# Mutating a nanobody against a bS18 acetyltransferase

The target is [ribosomal protein bS18]-alanine N-acetyltransferase from Alphaproteobacteria: MVNVYPFNIDTAPYAALERIHGLCFTESWDEDTFEAMLTVYGTYGVAITINEALEGFVLYRQPFDDAEILTICVNPKKENQGYGSRLIKSMLHYLKKPGKCFLEVSPKNTYAVKLYEKFHFKIIHTRKDYYEIGLDAYVMMRDI

The starting binder is a 112-residue nanobody: EVQLVESGGGLVQAGGSLRLSCVASGIGQLGNFTAWYRQPPGNERDWVATITLVSAEEADSVKGRFTVSRDNAKNTLYLQMNSLEPEDTATYYCWDIRRNIWGQGTLVTVSS

This is the structural model for those sequences.
């Protein structure tokens, strides 16, 4: 049974967020990092569970009109089953309109880049050497 | 590898101003999700200010007096501190939240 639900600092499944983020990223975030991010005003998440197990999430902010995606993770073993799309669709539904939604992503994260492009995010800027010398970041944006 | 270095601390009289800087050294740039925290003597770290792609926010206790900003060309995070009070005495740390990297801190002492 697939469920998609929002969370905040008080309801976040911290241990599961850390676990899934660790499956997706070499430089992953621990529970304290997620708590610190969720402490910042206007920070929320959307989780996707399969049979009550967390299998993906998106973490985002919208303190005022503009929003930013902080990270998106789907368990790598569950990719290409529409879960990333459900997460982004649900997040976009929660955003206040009008505004702009931003994110930064490595060109090497091809799963996330393709997902963002599917939801009409476009590359608006490239931050040179953002991750390290020779490893840039895309800044992507869409209208809300 | 990546190190954050704070500077600009020192002794200042109440009512004075200081500007703190935080620079990233090593490989890469300071992240877009960065914050200032402070640790008063004998106390835990308190949030001071955060800056992201879409907003800059300061804690209620310093709102109107402190302003966080970022200069991407200089890869530098700033904290402008005005109307300083003795209660602002603390070691100030910058934090690159996404990388979970803290600086070594810079001491600010506000005398009455």
């Amino acid at each position: 049974m697939v469920n998609v639900y929002p969370f905040n600092i008080d309801t976040a499944p911290y241990a599961a967020l850390e676990r899934i983020h660790g499956l997706c990223f070499t430089e992953s975030w621990d529970e304290d990092t997620f708590e610190a991010m969720l402490t910042v005003y206007g920070t929320y998440g959307v989780a996707i569970t399969i049979n009550e197990a967390l299998e993906g999430f998106v973490l985002y902010r919208q303190p005022f009109d503009d929003a930013e995606i902080l990270t998106i993770c789907v368990n790598p073993k569950k990719e290409n089953q529409g879960y990333g799309s459900r997460l982004i669709k649900s997040m976009l539904h929660y955003l206040k309109k009008p505004g702009k939604c931003f994110l930064e992503v490595s060109p090497k994260n091809t799963y996330a880049v393709k997902l963002y492009e599917k939801f009409h995010f476009k590359i608006i800027h490239t931050r040179k050497d953002y991750y390290e010398i020779g490893l840039d970041a895309y800044v992507m944006m869409r209208d809300i | 590898e990546v190190q954050l270095v704070e500077s600009g601390g020192g002794l200042v009289q109440a009512g004075g101003s200081l500007r703190l800087s935080c620079v990233a050294s090593g490989i890469g740039q300071l992240g877009n999700f960065t914050a200032w925290y402070r640790q008063p003597p004998g106390n835990e770290r308190d949030w001071v200010a955060t800056i992201t792609l879409v907003s800059a926010e300061e804690a209620d206790s310093v709102k109107g007096r402190f302003t966080v900003s970022r200069d991407n060309a200089k890869n530098t995070l700033y904290l402008q501190m005005n109307s300083l009070e003795p209660e602002d005495t603390a070691t100030y740390y910058c934090w690159d939240i996404r990388r979970n990297i803290w600086g070594q801190g810079t001491l600010v002492t506000v005398s009455s």

The target site includes a hydrophobic patch (Trp29, Met37, Val40, Leu70), charged strand residues (Arg61, Glu68, Glu104, Arg127) near Phe102, and a loop bearing Tyr130 and Tyr131. Numbering is sequential along each chain and follows no antibody scheme.

All structures and outcomes here are computed predictions, not measurements. Each variant is built on and compared with the best design so far, called the reference.

## 1. Leu53→Phe, Arg98→Phe

When you put Leu53→Phe and Arg98→Phe into the binder, predicted affinity falls. In CDR2, residue 53 trades target Leu103 and Glu104 for Phe102 and Val139. In CDR3, Phe98 still touches target Trp29 and Leu70 but cannot reproduce arginine's hydrogen bonds to the Ile69 and Leu70 backbone. The starting design remains the reference.

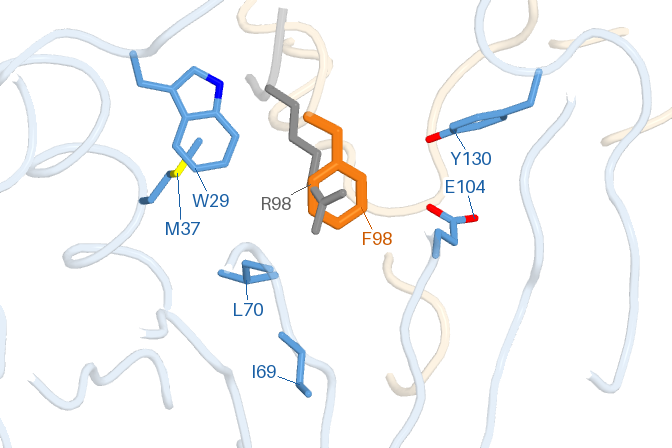
Arg98→Phe near target Trp29, Ile69 and Leu70, with the old side chain gray, the new one orange and target residues blue. These views use one predicted model apiece and draw its polar contacts as dashes; the text follows the consensus of the predictions, so the two can differ.

## 2. Gly31→Arg, Leu53→Phe, Arg98→Phe

Modelling Gly31→Arg, Leu53→Phe and Arg98→Phe suggests better binding. Only Arg31 in CDR1 distinguishes this variant from the previous one, so it earns the credit. Glycine only grazes target Tyr130, whereas the long arginine hydrogen-bonds to it and lies against both Tyr130 and Tyr131. All three mutations enter the reference.

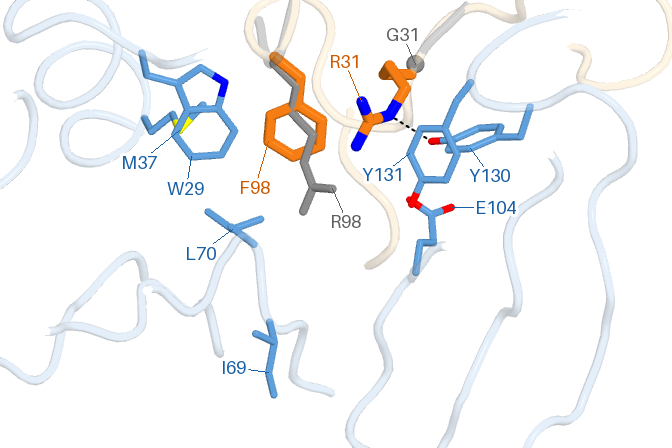
Arg98→Phe and Gly31→Arg with target Trp29, Leu70, Tyr130 and Tyr131.

## 3. Phe98→Leu

For the Phe98→Leu variant, predicted binding deteriorates sharply. Leucine keeps target Trp29 and Met37 but no longer reaches Leu70, and binder Arg31 loses its hydrogen bond to target Tyr130. These modest changes do not fully explain so large a drop. Phe98 stays.

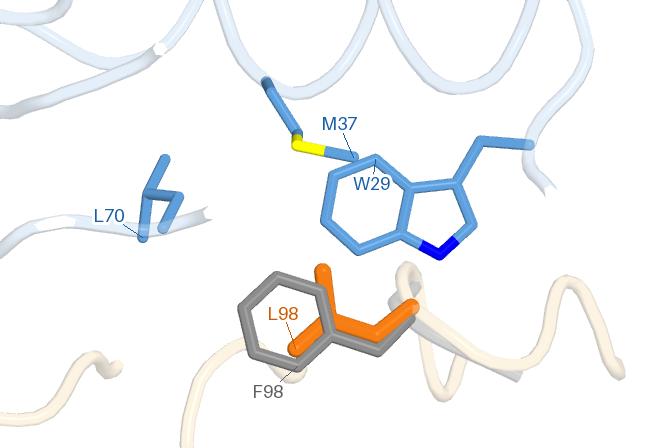
Phe98→Leu beside target Trp29, Met37 and Leu70.

## 4. Ile97→Ala, Phe98→Gln

In silico, Ile97→Ala with Phe98→Gln should raise affinity. Both CDR3 residues still touch target Met37, and binder Asn100 gains a hydrogen bond to target Thr33. Gln98 keeps the backbone bond to target Trp29 but gives up Leu70, so that contact appears dispensable. Both mutations are carried forward, though neither can be credited alone.

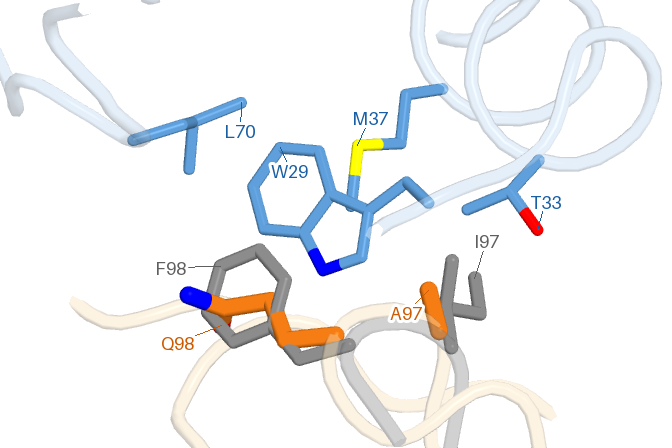
Phe98→Gln and Ile97→Ala near target Trp29, Thr33 and Met37.

## 5. Phe53→Leu, Val54→Ile, Gln98→Phe

With Phe53→Leu, Val54→Ile and Gln98→Phe, the nanobody is expected to bind about as before. Residue 53 moves from target Phe102 to Glu104, Ile54 picks up Phe102 but loses its backbone bond to target Glu68, and Phe98 regains target Leu70. These exchanges may cancel out, and the reference is unchanged.

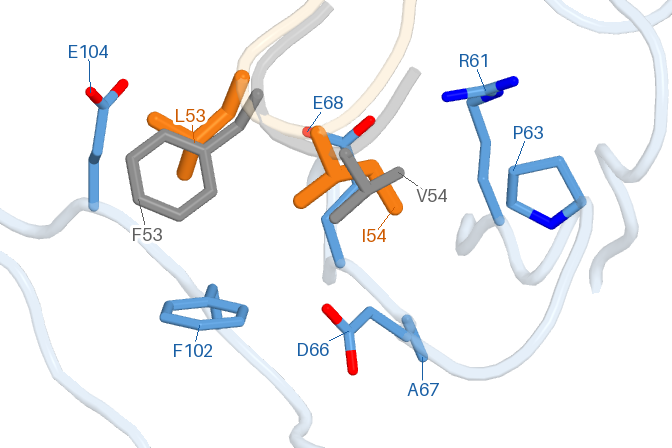
Val54→Ile and Phe53→Leu with target Glu68, Phe102 and Glu104.

## 6. Val54→Thr, Gln98→Tyr

Versus the reference, Val54→Thr with Gln98→Tyr is predicted to bind worse. Thr54 adds hydrogen bonds to target Arg61 and Glu68, and Tyr98 adds one to the backbone of target Leu70. Burying a hydroxyl strips away its water, a cost the new bonds may not repay. Neither mutation is kept.

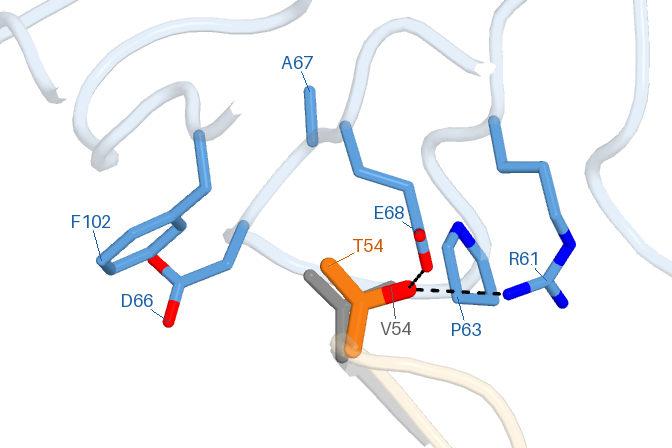
Val54→Thr among target Arg61, Pro63 and Glu68.

## 7. Phe33→His, Trp95→Phe, Asn100→Leu

When you introduce Phe33→His, Trp95→Phe and Asn100→Leu, predicted affinity falls steeply. In the reference, Phe33 of CDR1 covers the hydrophobic patch, Trp95 rests on target Thr33 and Ala36, and Asn100 bonds to that threonine. The variant cannot be placed reliably on the target, so its contacts are unknown. It is discarded.

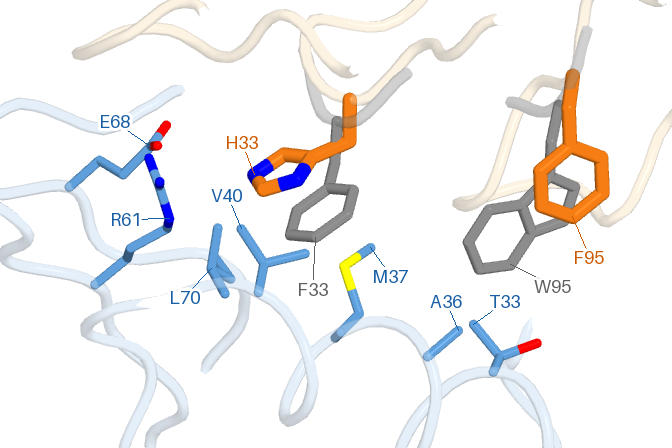
Phe33→His and Trp95→Phe with target Thr33, Ala36, Met37 and Val40.

## 8. Glu58→Tyr

Modelling Glu58→Tyr suggests better binding. Neither side chain at this CDR2 position touches the target consistently, so the effect is probably indirect. Its neighbour Glu57 gains packing against target Val40 and Tyr41, although binder Asn32 and Asn100 lose hydrogen bonds. Tyr58 joins the reference.

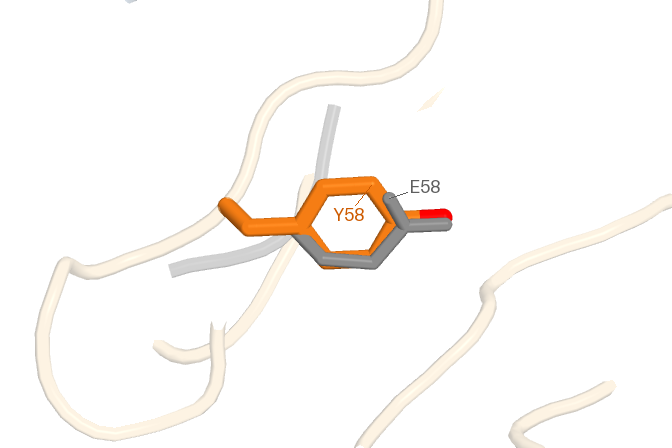
Glu58→Tyr, with no target residue near enough to draw.

## 9. Ile27→Phe, Gly28→Asn, Phe33→Ile

For the Ile27→Phe, Gly28→Asn and Phe33→Ile variant, computed binding deteriorates. CDR1 loses its backbone pairing with target Ile133 and Tyr130, and Ile33 misses target Arg61. Binder Asn32 also swaps its bonds to target Glu104 and Arg127 for Glu68 and Tyr130. The loop seems to sit differently, and the mutations are dropped.

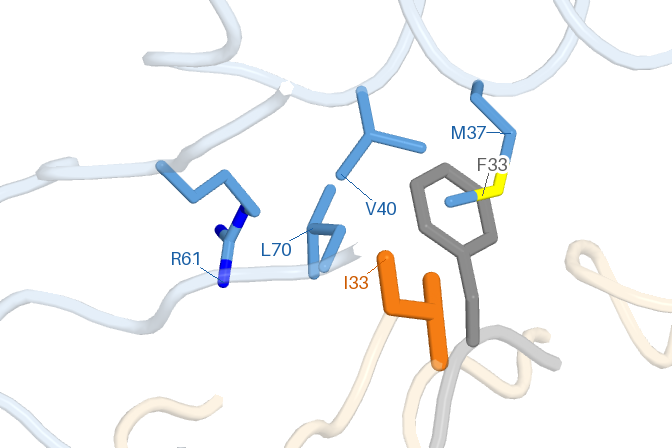
Phe33→Ile with target Met37, Val40, Arg61 and Leu70.

## 10. Val54→Ile, Gln98→Tyr

In silico, Val54→Ile with Gln98→Tyr should leave affinity about the same. Ile54 reaches target Phe102 but gives up Arg61 and the backbone bond to Glu68. Tyr98 adds target Met37 and a bond to the Leu70 backbone. With no clear net gain, the reference stands.

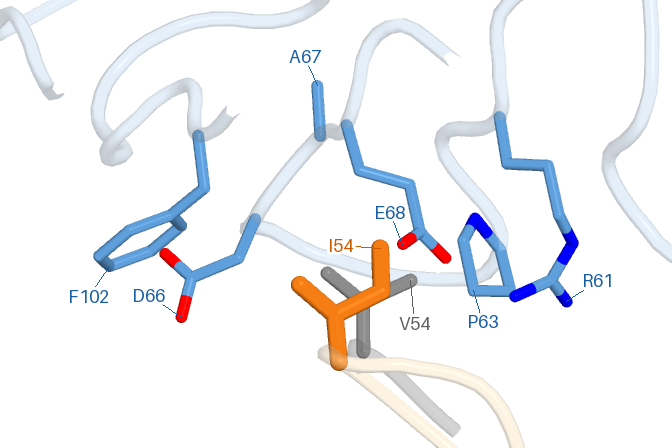
Val54→Ile near target Arg61, Glu68 and Phe102.

## 11. Thr50→Ala, Val54→Leu

Carrying Thr50→Ala and Val54→Leu, the nanobody is predicted to bind less readily. Ala50 still touches target Val40, and Leu54 keeps valine's partners, but neighbouring Phe53 loses its backbone bond to target Glu68. A shift in CDR2 could be responsible, though the contacts leave this uncertain. Neither mutation is retained.

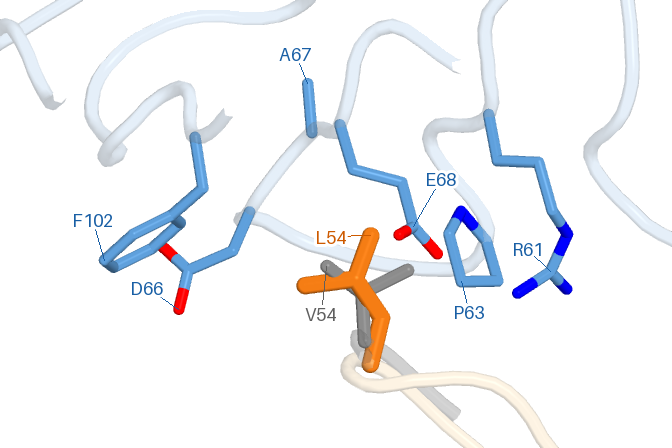
Val54→Leu among target Pro63, Asp66, Ala67 and Glu68.

## 12. Thr52→Tyr

Against the reference, Thr52→Tyr is modelled to bind far worse. The small CDR2 threonine hydrogen-bonds to target Arg61 and Glu68, whereas tyrosine only presses against them. The ring also appears to crowd its neighbours: binder Phe33 loses target Arg61 and Leu70, and binder Thr50 loses target Val40. Thr52 stays.

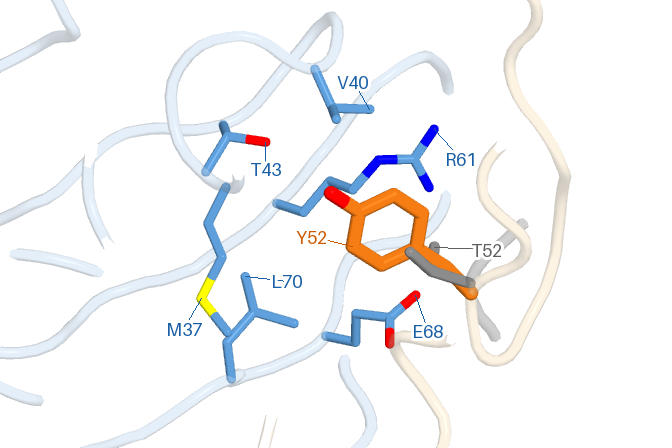
Thr52→Tyr with target Val40, Arg61, Glu68 and Leu70.

## 13. Asn32→Lys, Phe33→Leu, Phe53→His

When you combine Asn32→Lys, Phe33→Leu and Phe53→His, predicted affinity drops sharply. Lys32 forms salt bridges with target Glu68 and Glu104, while His53 takes over asparagine's bonds to target Glu104 and Arg127. However, Leu33 loses target Met37 and Leu70, and His53 leaves target Phe102. The polar gains may not make up for the lost packing, and the variant is set aside.

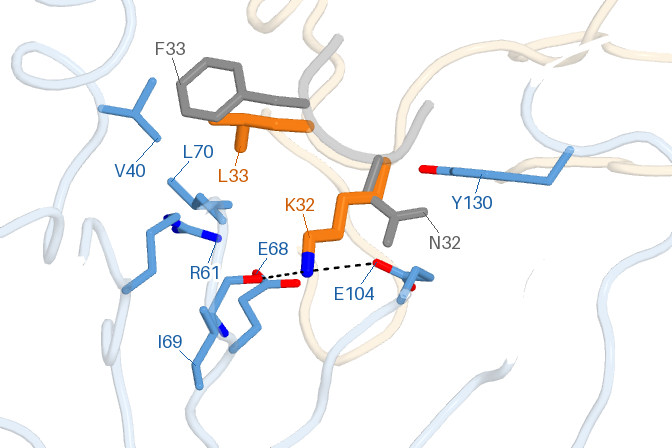
Asn32→Lys and Phe33→Leu near target Val40, Glu68, Leu70 and Glu104.

## 14. Arg31→Gly, Val54→Ile, Glu57→Asp

Modelling Arg31→Gly, Val54→Ile and Glu57→Asp suggests much poorer binding. Glycine gives up the packing on target Tyr130 and Tyr131, a likely contributor given variant 2. The shorter Asp57 keeps the salt bridge to target Arg61 but loses Val40 and Tyr41, while Ile54 again trades Arg61 for target Phe102. The reference is unchanged.

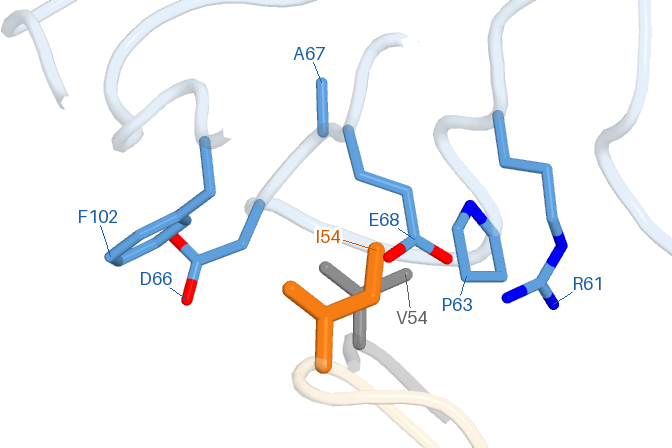
Val54→Ile beside target Arg61, Pro63 and Phe102.

## 15. Gly28→Asp

For the Gly28→Asp variant, predicted binding deteriorates greatly. Both residues merely brush the target's tyrosine loop, yet binder Ile27 and Arg99 lose their hydrogen bonds to its backbone. CDR1 may need glycine's flexibility, or aspartate may repel target Glu132. Gly28 stays.

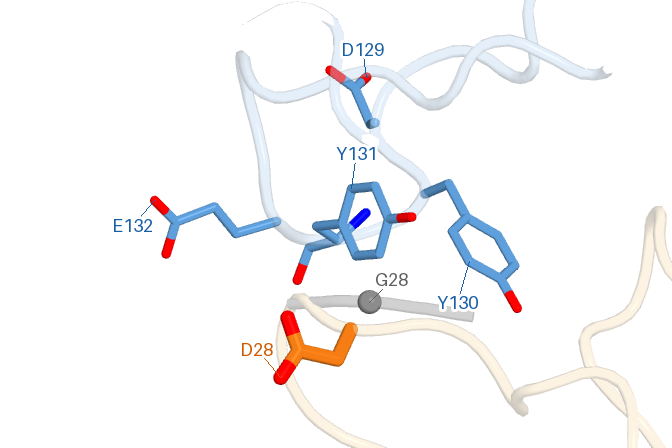
Gly28→Asp with target Asp129, Tyr130, Tyr131 and Glu132.

## 16. Phe33→Ala

In silico, Phe33→Ala should lower affinity substantially. The ring spans target Met37, Val40, Arg61 and Leu70, whereas alanine reaches only Met37. This single mutation suggests that covering the patch matters, in line with the other replacements of Phe33. The ring is kept.

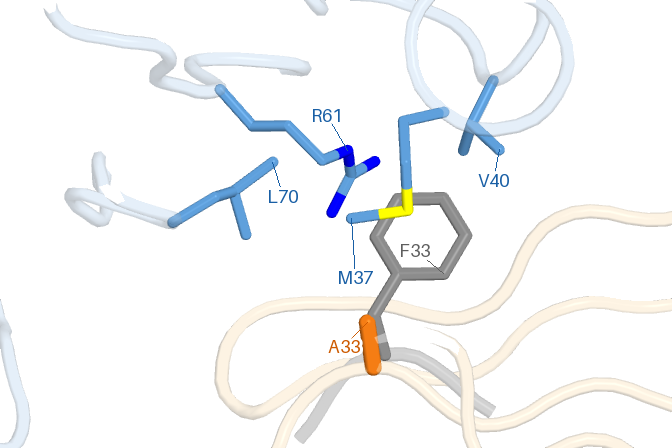
Phe33→Ala facing target Met37, Val40, Arg61 and Leu70.

## The resulting design

Variant 8 is the best overall: EVQLVESGGGLVQAGGSLRLSCVASGIGQLRNFTAWYRQPPGNERDWVATITFVSAEYADSVKGRFTVSRDNAKNTLYLQMNSLEPEDTATYYCWDAQRNIWGQGTLVTVSS

It carries Gly31→Arg, Leu53→Phe, Glu58→Tyr, Ile97→Ala and Arg98→Gln. It is predicted to bind far better than the starting design, with a confidently modelled interface.

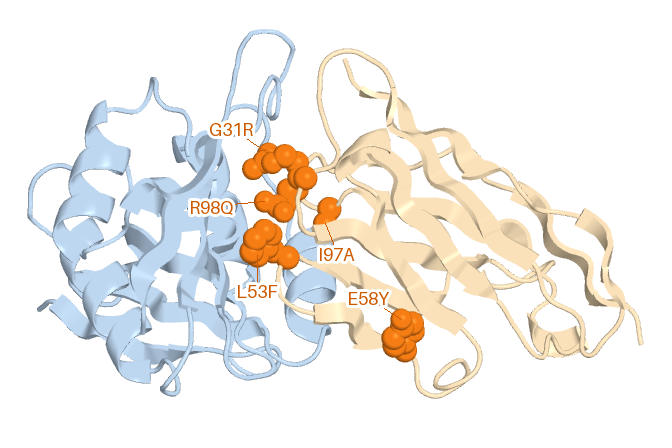
The final complex, with the target pale blue, the binder pale orange and side chains that differ from the start as orange spheres.

## What this target wants

In CDR1, the predictions favor phenylalanine at 33 over the hydrophobic patch, arginine at 31 against the target's tyrosines, and glycine at 28 beside the backbone pairing. Asn32 bridges target Glu104 and Arg127.

In CDR2, they favor a small hydrogen-bonding threonine at 52, a compact hydrophobic residue at 54, glutamate at 57 opposite target Arg61, and tyrosine at 58, probably as indirect support. In CDR3, position 98 holds target Trp29 through its backbone and accepts glutamine or, in some combinations, an aromatic ring.

The predictions argue against shrinking binder residue 33, or placing a bulky ring at 52, aspartate at 28 or leucine at 98. They also discourage adding polar bonds at the expense of existing hydrophobic packing.